# A minibinder against a leucine-binding protein domain

The target is a leucine-binding protein domain-containing protein from unclassified Candidatus Rokubacteria, and the sequence used here may be one domain of it. Its binding site spans helices, strands and loops, mixing aromatic and aliphatic side chains with polar groups.

Target sequence: MLAAATYFDDAVALTRQMRELNVNPKMHGVTIGGDLPEFYDTLKGNAEYVYGATQWEPALNYPGNREFVESYRAEFKREPSYFAAAGYAGCLVYTEGVKRAGSLDADKVREHILKLDLRTPFGEFKVDPDGVQLAHKMVTFQWQKEKKVIVWPDDLAQGKVLFPTPPWTSR

Starting minibinder, 70 residues: MSIRAFLAFMAGDPLSDEEFDDLIEFLEEIGYLSDEIRDVIERYRKNPDLDGAEVAEKVFRLMQRAALAQ

All structures and outcomes described here come from computation, not from measurement. Each variant is built on the working design, the best so far, and is compared with it.

## Helix 1 and the end of helix 4

Binding is evaluated for arginine 4 to serine with alanine 8 to valine, which is predicted to hurt it greatly. In the working design, these helix 1 residues form a salt bridge to target Asp154 and rest against target Trp152, respectively. The variant has no reliable modelled placement. Losing the charge or crowding the tryptophan with a branched side chain could be responsible. Neither replacement is kept.

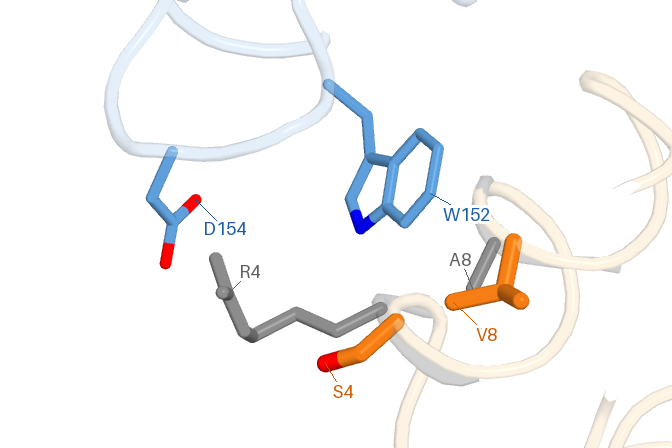
Arginine 4 to serine and alanine 8 to valine near target Trp152 and Asp154, with old side chains gray, new ones orange and target residues blue. In every panel, a dashed line is a polar contact in that particular model; the description keeps to bonds found in a majority of the models.

There is reason to expect that arginine 61 to lysine with leucine 68 to valine makes binding weaker. In helix 4, Arg61 grazes target Tyr7, whereas lysine finds no lasting partner. Leu68 lies against target Leu14 and Gln17, which the shorter valine hardly reaches. Looser packing is a plausible cause, and the working design stands.

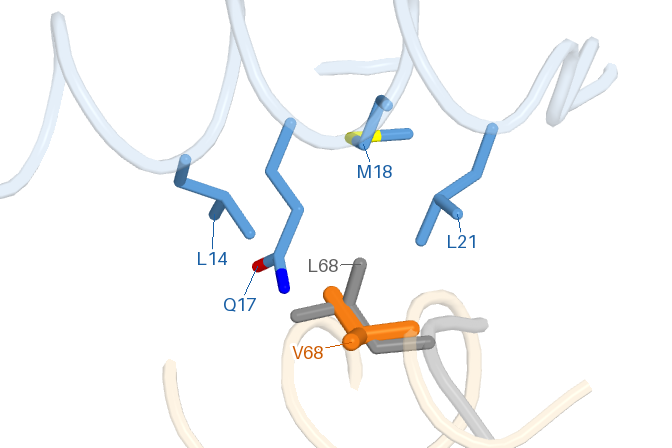
Leucine 68 to valine beside target Leu14, Gln17, Met18 and Leu21.

The variant with leucine 7 to phenylalanine and phenylalanine 26 to asparagine loses much of its predicted affinity. Binder Leu7 nestles among target Tyr51, Thr140, Val151 and Trp152, while Phe26 in helix 2 covers target Met27 and Phe163. No dependable complex emerges after the change. A rigid ring may not fit the first pocket, or a polar amide may suit the second patch poorly.

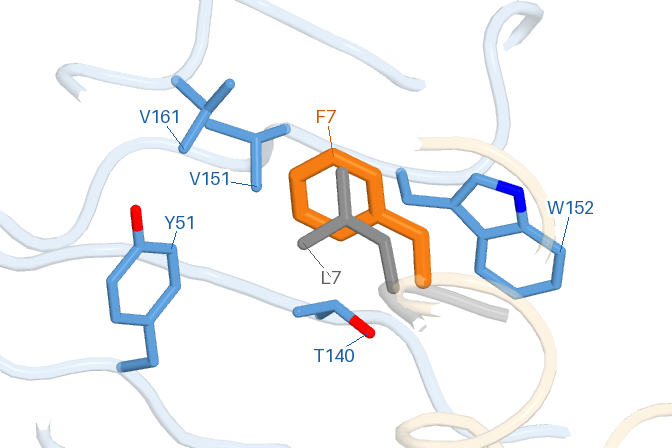
Leucine 7 to phenylalanine, overlaid on the earlier pose among target Tyr51, Thr140, Val151 and Trp152.

Introduce alanine 11 to proline and tyrosine 32 to histidine, and the result is a steep decline in computed binding. Binder Ala11 meets target Met138, Val139 and Trp152, and the loop residue Tyr32 leans on target Pro25. The variant cannot be placed with confidence. Proline lacks a backbone amide hydrogen and may distort helix 1, although the histidine could also contribute.

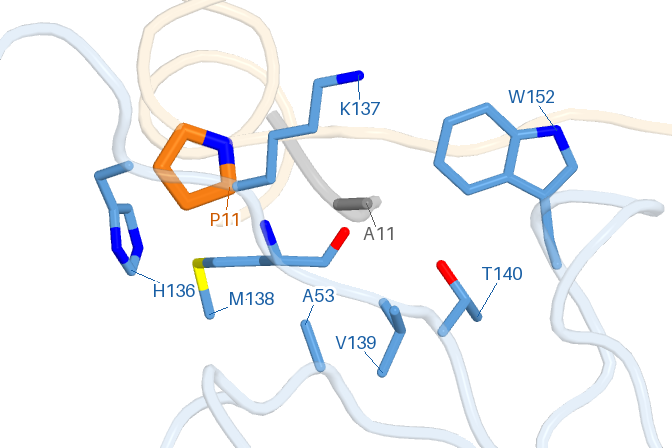
Alanine 11 to proline, overlaid on the earlier pose near target Met138, Val139 and Trp152.

Evaluated together, alanine 67 to threonine and leucine 68 to valine hurt predicted binding. Binder Ala67 only brushes target Met18 and Val23, and threonine sits more firmly against that methionine. Val68, however, again falls short of target Leu14 and Gln17. Since both variants containing this valine decline, the reach of leucine probably matters. The starting sequence remains the working design.

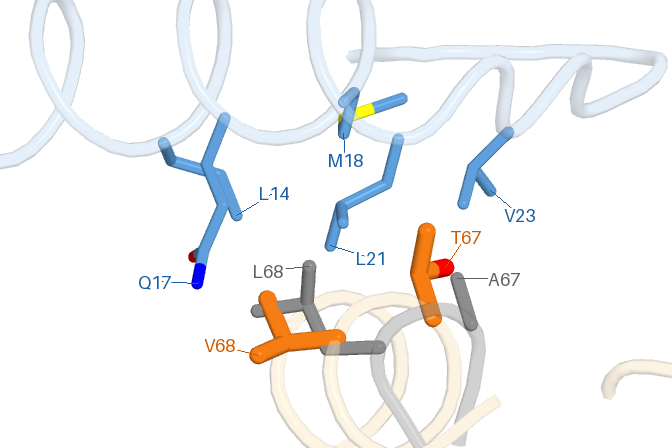
Alanine 67 to threonine and leucine 68 to valine near target Leu14, Gln17, Met18 and Val23.

## The start of helix 4 and the edges of the site

There is reason to expect that alanine 53 to phenylalanine with glutamate 54 to methionine makes binding stronger. Neither original residue engages the target consistently. The new Phe53 reaches target Thr31, Ile32 and Met138, while Met54 stays unengaged and binder Phe26 loses target Met27. Burial of nonpolar surface by the ring is a likely explanation, though the replacements are not tested separately. Both enter the working design.

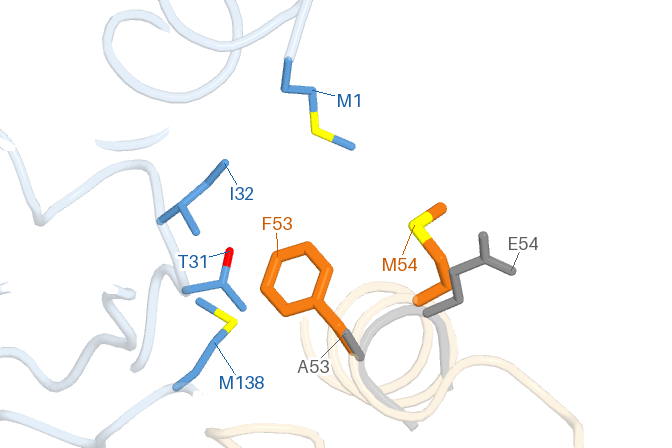
Alanine 53 to phenylalanine and glutamate 54 to methionine near target Thr31, Ile32 and Met138.

The variant with aspartate 13 to phenylalanine and alanine 67 to tyrosine roughly keeps its predicted affinity. Loop position 13 retains target Trp152 and adds target Lys137, and Tyr67 spreads over target Met18, Val23 and Pro25. The contacts do not explain why this extra packing brings no gain, and neither replacement is adopted.

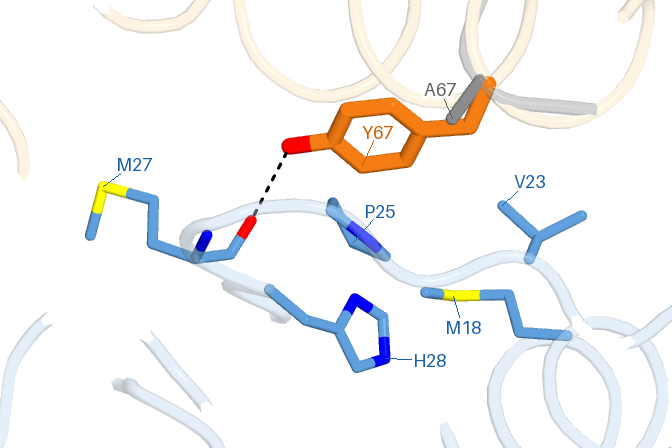
Alanine 67 to tyrosine beside target Met18, Val23 and Pro25.

## The middle of helix 4 and the other helices

Introduce leucine 7 to arginine and phenylalanine 60 to glutamine, and modelled binding falls sharply. Binder Leu7 occupies the pocket by target Tyr51 and Trp152, and Phe60 lies across target Met27, Gly29 and Thr31. The variant has no trustworthy bound arrangement. Burying charged or polar groups without partners is costly, which may account for the loss at either position.

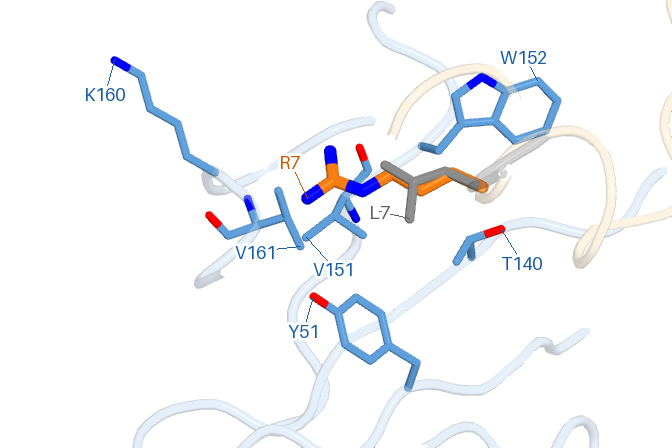
Leucine 7 to arginine, overlaid on the earlier pose among target Tyr51, Thr140, Val151 and Trp152.

Binding is evaluated for alanine 11 to glutamate with phenylalanine 60 to tyrosine, which is predicted to hurt it. The binder adopts a different pose. Position 11 leaves target Met138, Val139 and Trp152 to hydrogen-bond with target Tyr72 and Ser81, while Tyr60 meets target Ala86 and Gly87. The shift suggests that the original site accommodates the added charge or hydroxyl poorly.

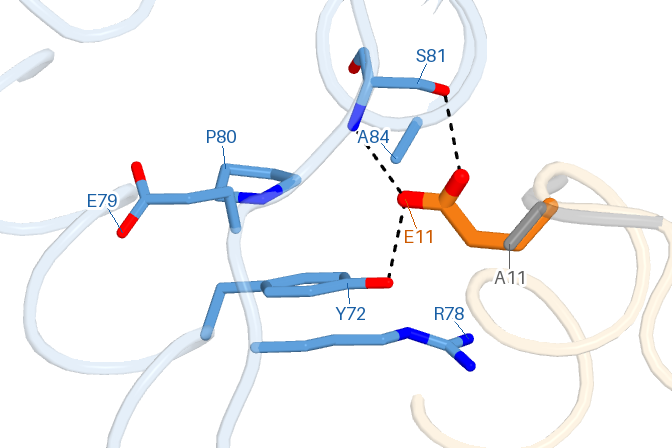
Alanine 11 to glutamate near target Tyr72, Arg78, Ser81 and Ala84, with the old binder overlaid on the new pose.

There is reason to expect that glutamate 19 to glutamine with phenylalanine 60 to leucine strengthens binding. Position 19, in helix 2, has no regular partner before or after. Leu60 keeps target Gly29 but gives up target Met27 and Thr31. Meanwhile, binder Met54 and Glu57 close onto target Ile32, with Glu57 hydrogen-bonding to its backbone. A smaller nonpolar residue may let helix 4 settle more favorably, although removing the charge at 19 could also matter. Both replacements are carried forward.

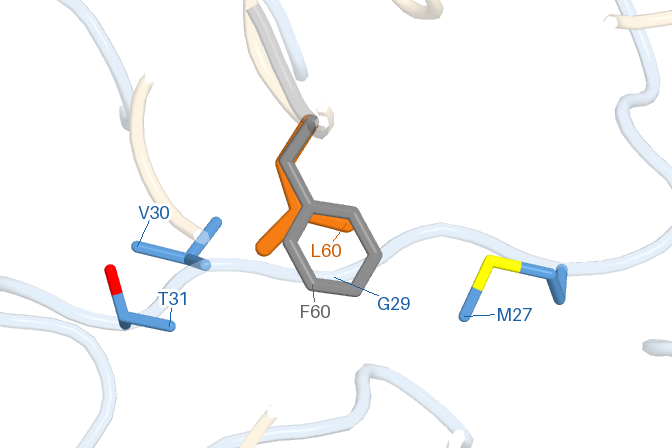
Phenylalanine 60 to leucine beside target Met27, Gly29, Val30 and Thr31.

## Along the face of helix 4

The variant with aspartate 49 to serine and alanine 67 to glutamine keeps about the same predicted affinity. Loop position 49 is unengaged in either form. Where Ala67 skims target Val23, glutamine also brushes target Met18, Pro25 and Met27. Binder Tyr32 trades its contact with target Pro25 for a hydrogen bond to the backbone of target Lys26. These small changes may cancel, and the working design stands.

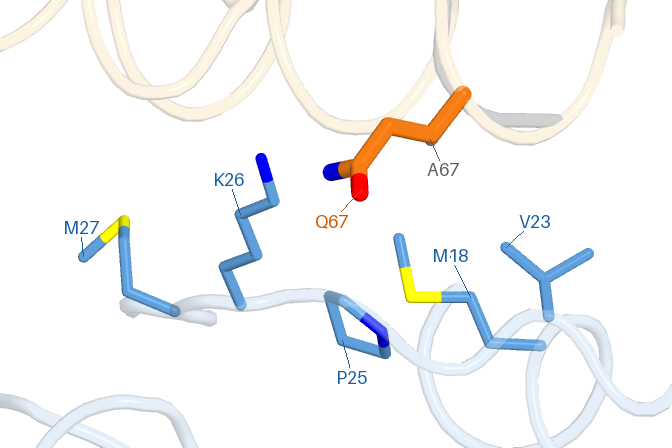
Alanine 67 to glutamine near target Met18, Val23, Pro25 and Met27.

Introduce phenylalanine 6 to glutamine and arginine 61 to histidine, and the prediction is a large decline in binding. Position 6, in helix 1, loses its hold on target Met27. In the working design, Arg61 now hydrogen-bonds to the backbone of target Tyr7 and lies along target Leu14, whereas histidine merely grazes target Asp10. Binder Ala11 and Asp13 also part from target Trp152, so the disturbance appears to spread beyond the replaced residues.

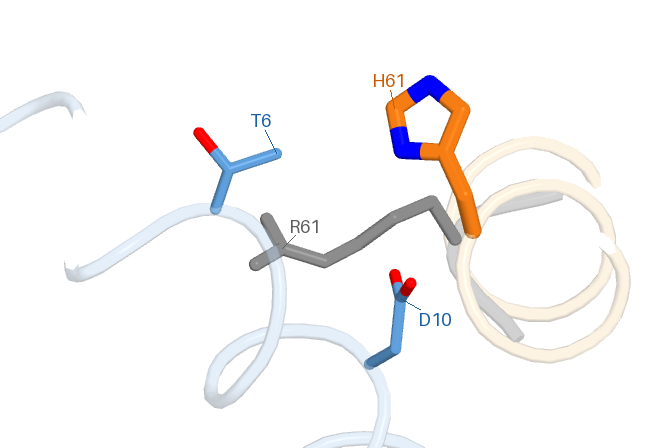
Arginine 61 to histidine near target Thr6 and Asp10, with the old binder overlaid on the new pose.

Evaluated together, glutamate 57 to aspartate and alanine 67 to glutamine neither help nor hurt computed binding appreciably. The shorter Asp57 keeps a hydrogen bond to target Thr31 but loses the bonds to the target backbone and the contacts with target Tyr7 and Ile32. Gln67 again touches only lightly. New hydrogen bonds from binder Ile30 and Tyr32 to target Lys26 may compensate. Neither replacement is kept.

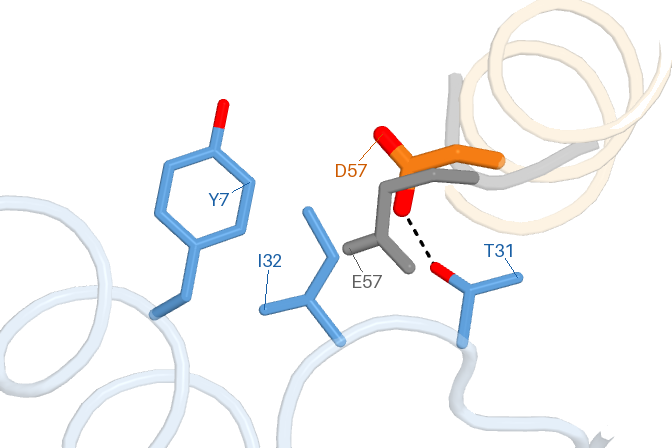
Glutamate 57 to aspartate beside target Tyr7, Thr31 and Ile32.

There is reason to expect that glutamine 64 to methionine with leucine 68 to alanine makes binding much weaker. Methionine preserves the contacts with target Leu14, Met18 and His28, but not glutamine's hydrogen bond to the backbone of target Gly29. Alanine gives up target Gln17 and Met18 and scarcely reaches target Val23. Either loss could loosen this end of the helix.

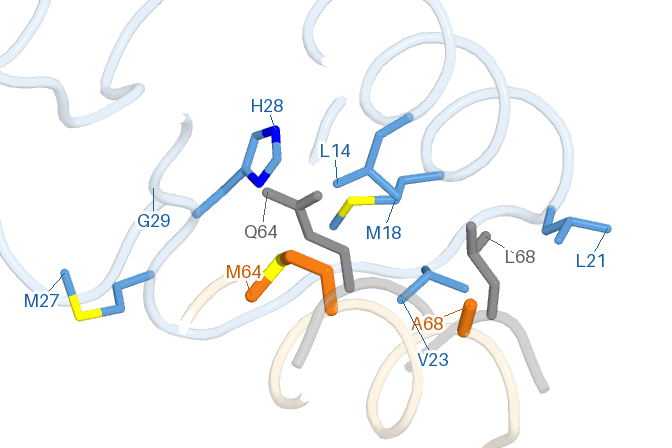
Glutamine 64 to methionine and leucine 68 to alanine near target Leu14, Met18, Val23, His28 and Gly29.

The variant with phenylalanine 53 to tyrosine and alanine 56 to histidine loses predicted affinity. Binder Phe53 fits against target Thr31, Ile32, Ala53 and Met138, of which tyrosine retains only Ile32. Position 56 skims target Thr31 in both forms. The added hydroxyl may be hard to bury, though the bulkier histidine cannot be excluded. The working design is unchanged.

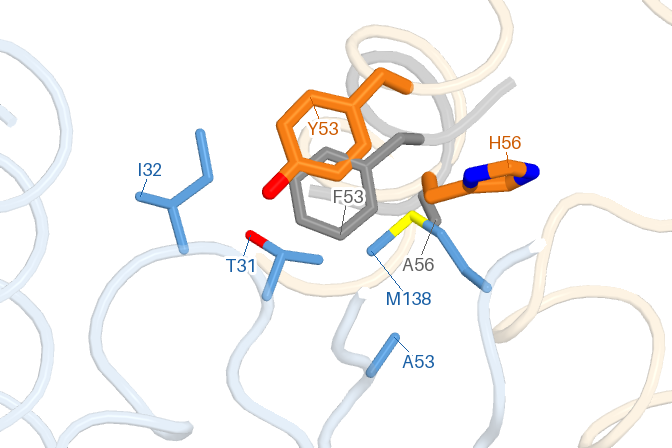
Phenylalanine 53 to tyrosine and alanine 56 to histidine near target Thr31, Ile32, Ala53 and Met138.

## The whole interface

The best design combines glutamate 19 to glutamine, alanine 53 to phenylalanine, glutamate 54 to methionine and phenylalanine 60 to leucine. Its interface is modelled with confidence, and its predicted binding is far better than that of the start.

Final sequence: MSIRAFLAFMAGDPLSDEQFDDLIEFLEEIGYLSDEIRDVIERYRKNPDLDGFMVAEKVLRLMQRAALAQ

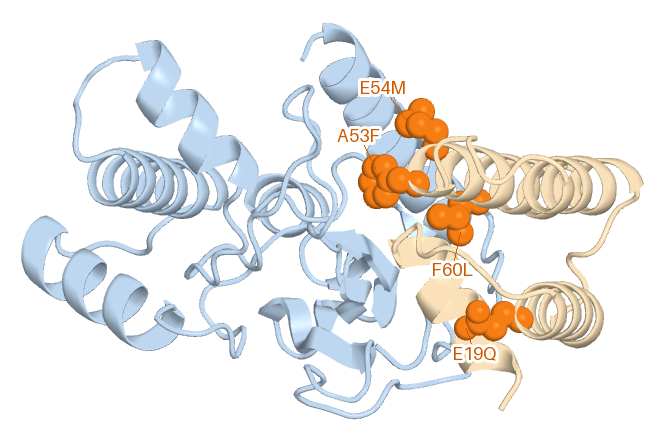
The final complex, with the target pale blue, the binder pale orange and side chains that differ from the start as orange spheres.

The predictions favor an interface carried mainly by binder helices 1 and 4, although paired replacements leave individual contributions uncertain. In helix 1, they favor aliphatic Leu7 and small Ala8 and Ala11 around target Trp152, with positively charged Arg4 opposite target Asp154. Aromatic binder residues at 6 and 26 cover target Met27.

In helix 4, they favor a nonpolar ring at 53, leucine over phenylalanine at 60, and leucine's full length at 68. Long polar side chains, Arg61 and Gln64, reach the target backbone, while position 57 appears to accept either acidic residue. Extra bulk at 13 or 67 brings no evident benefit. The predictions argue against charge or bulk at 7, proline or charge at 11, polar groups at 6, 26, 53 or 60, and shorter side chains at 68.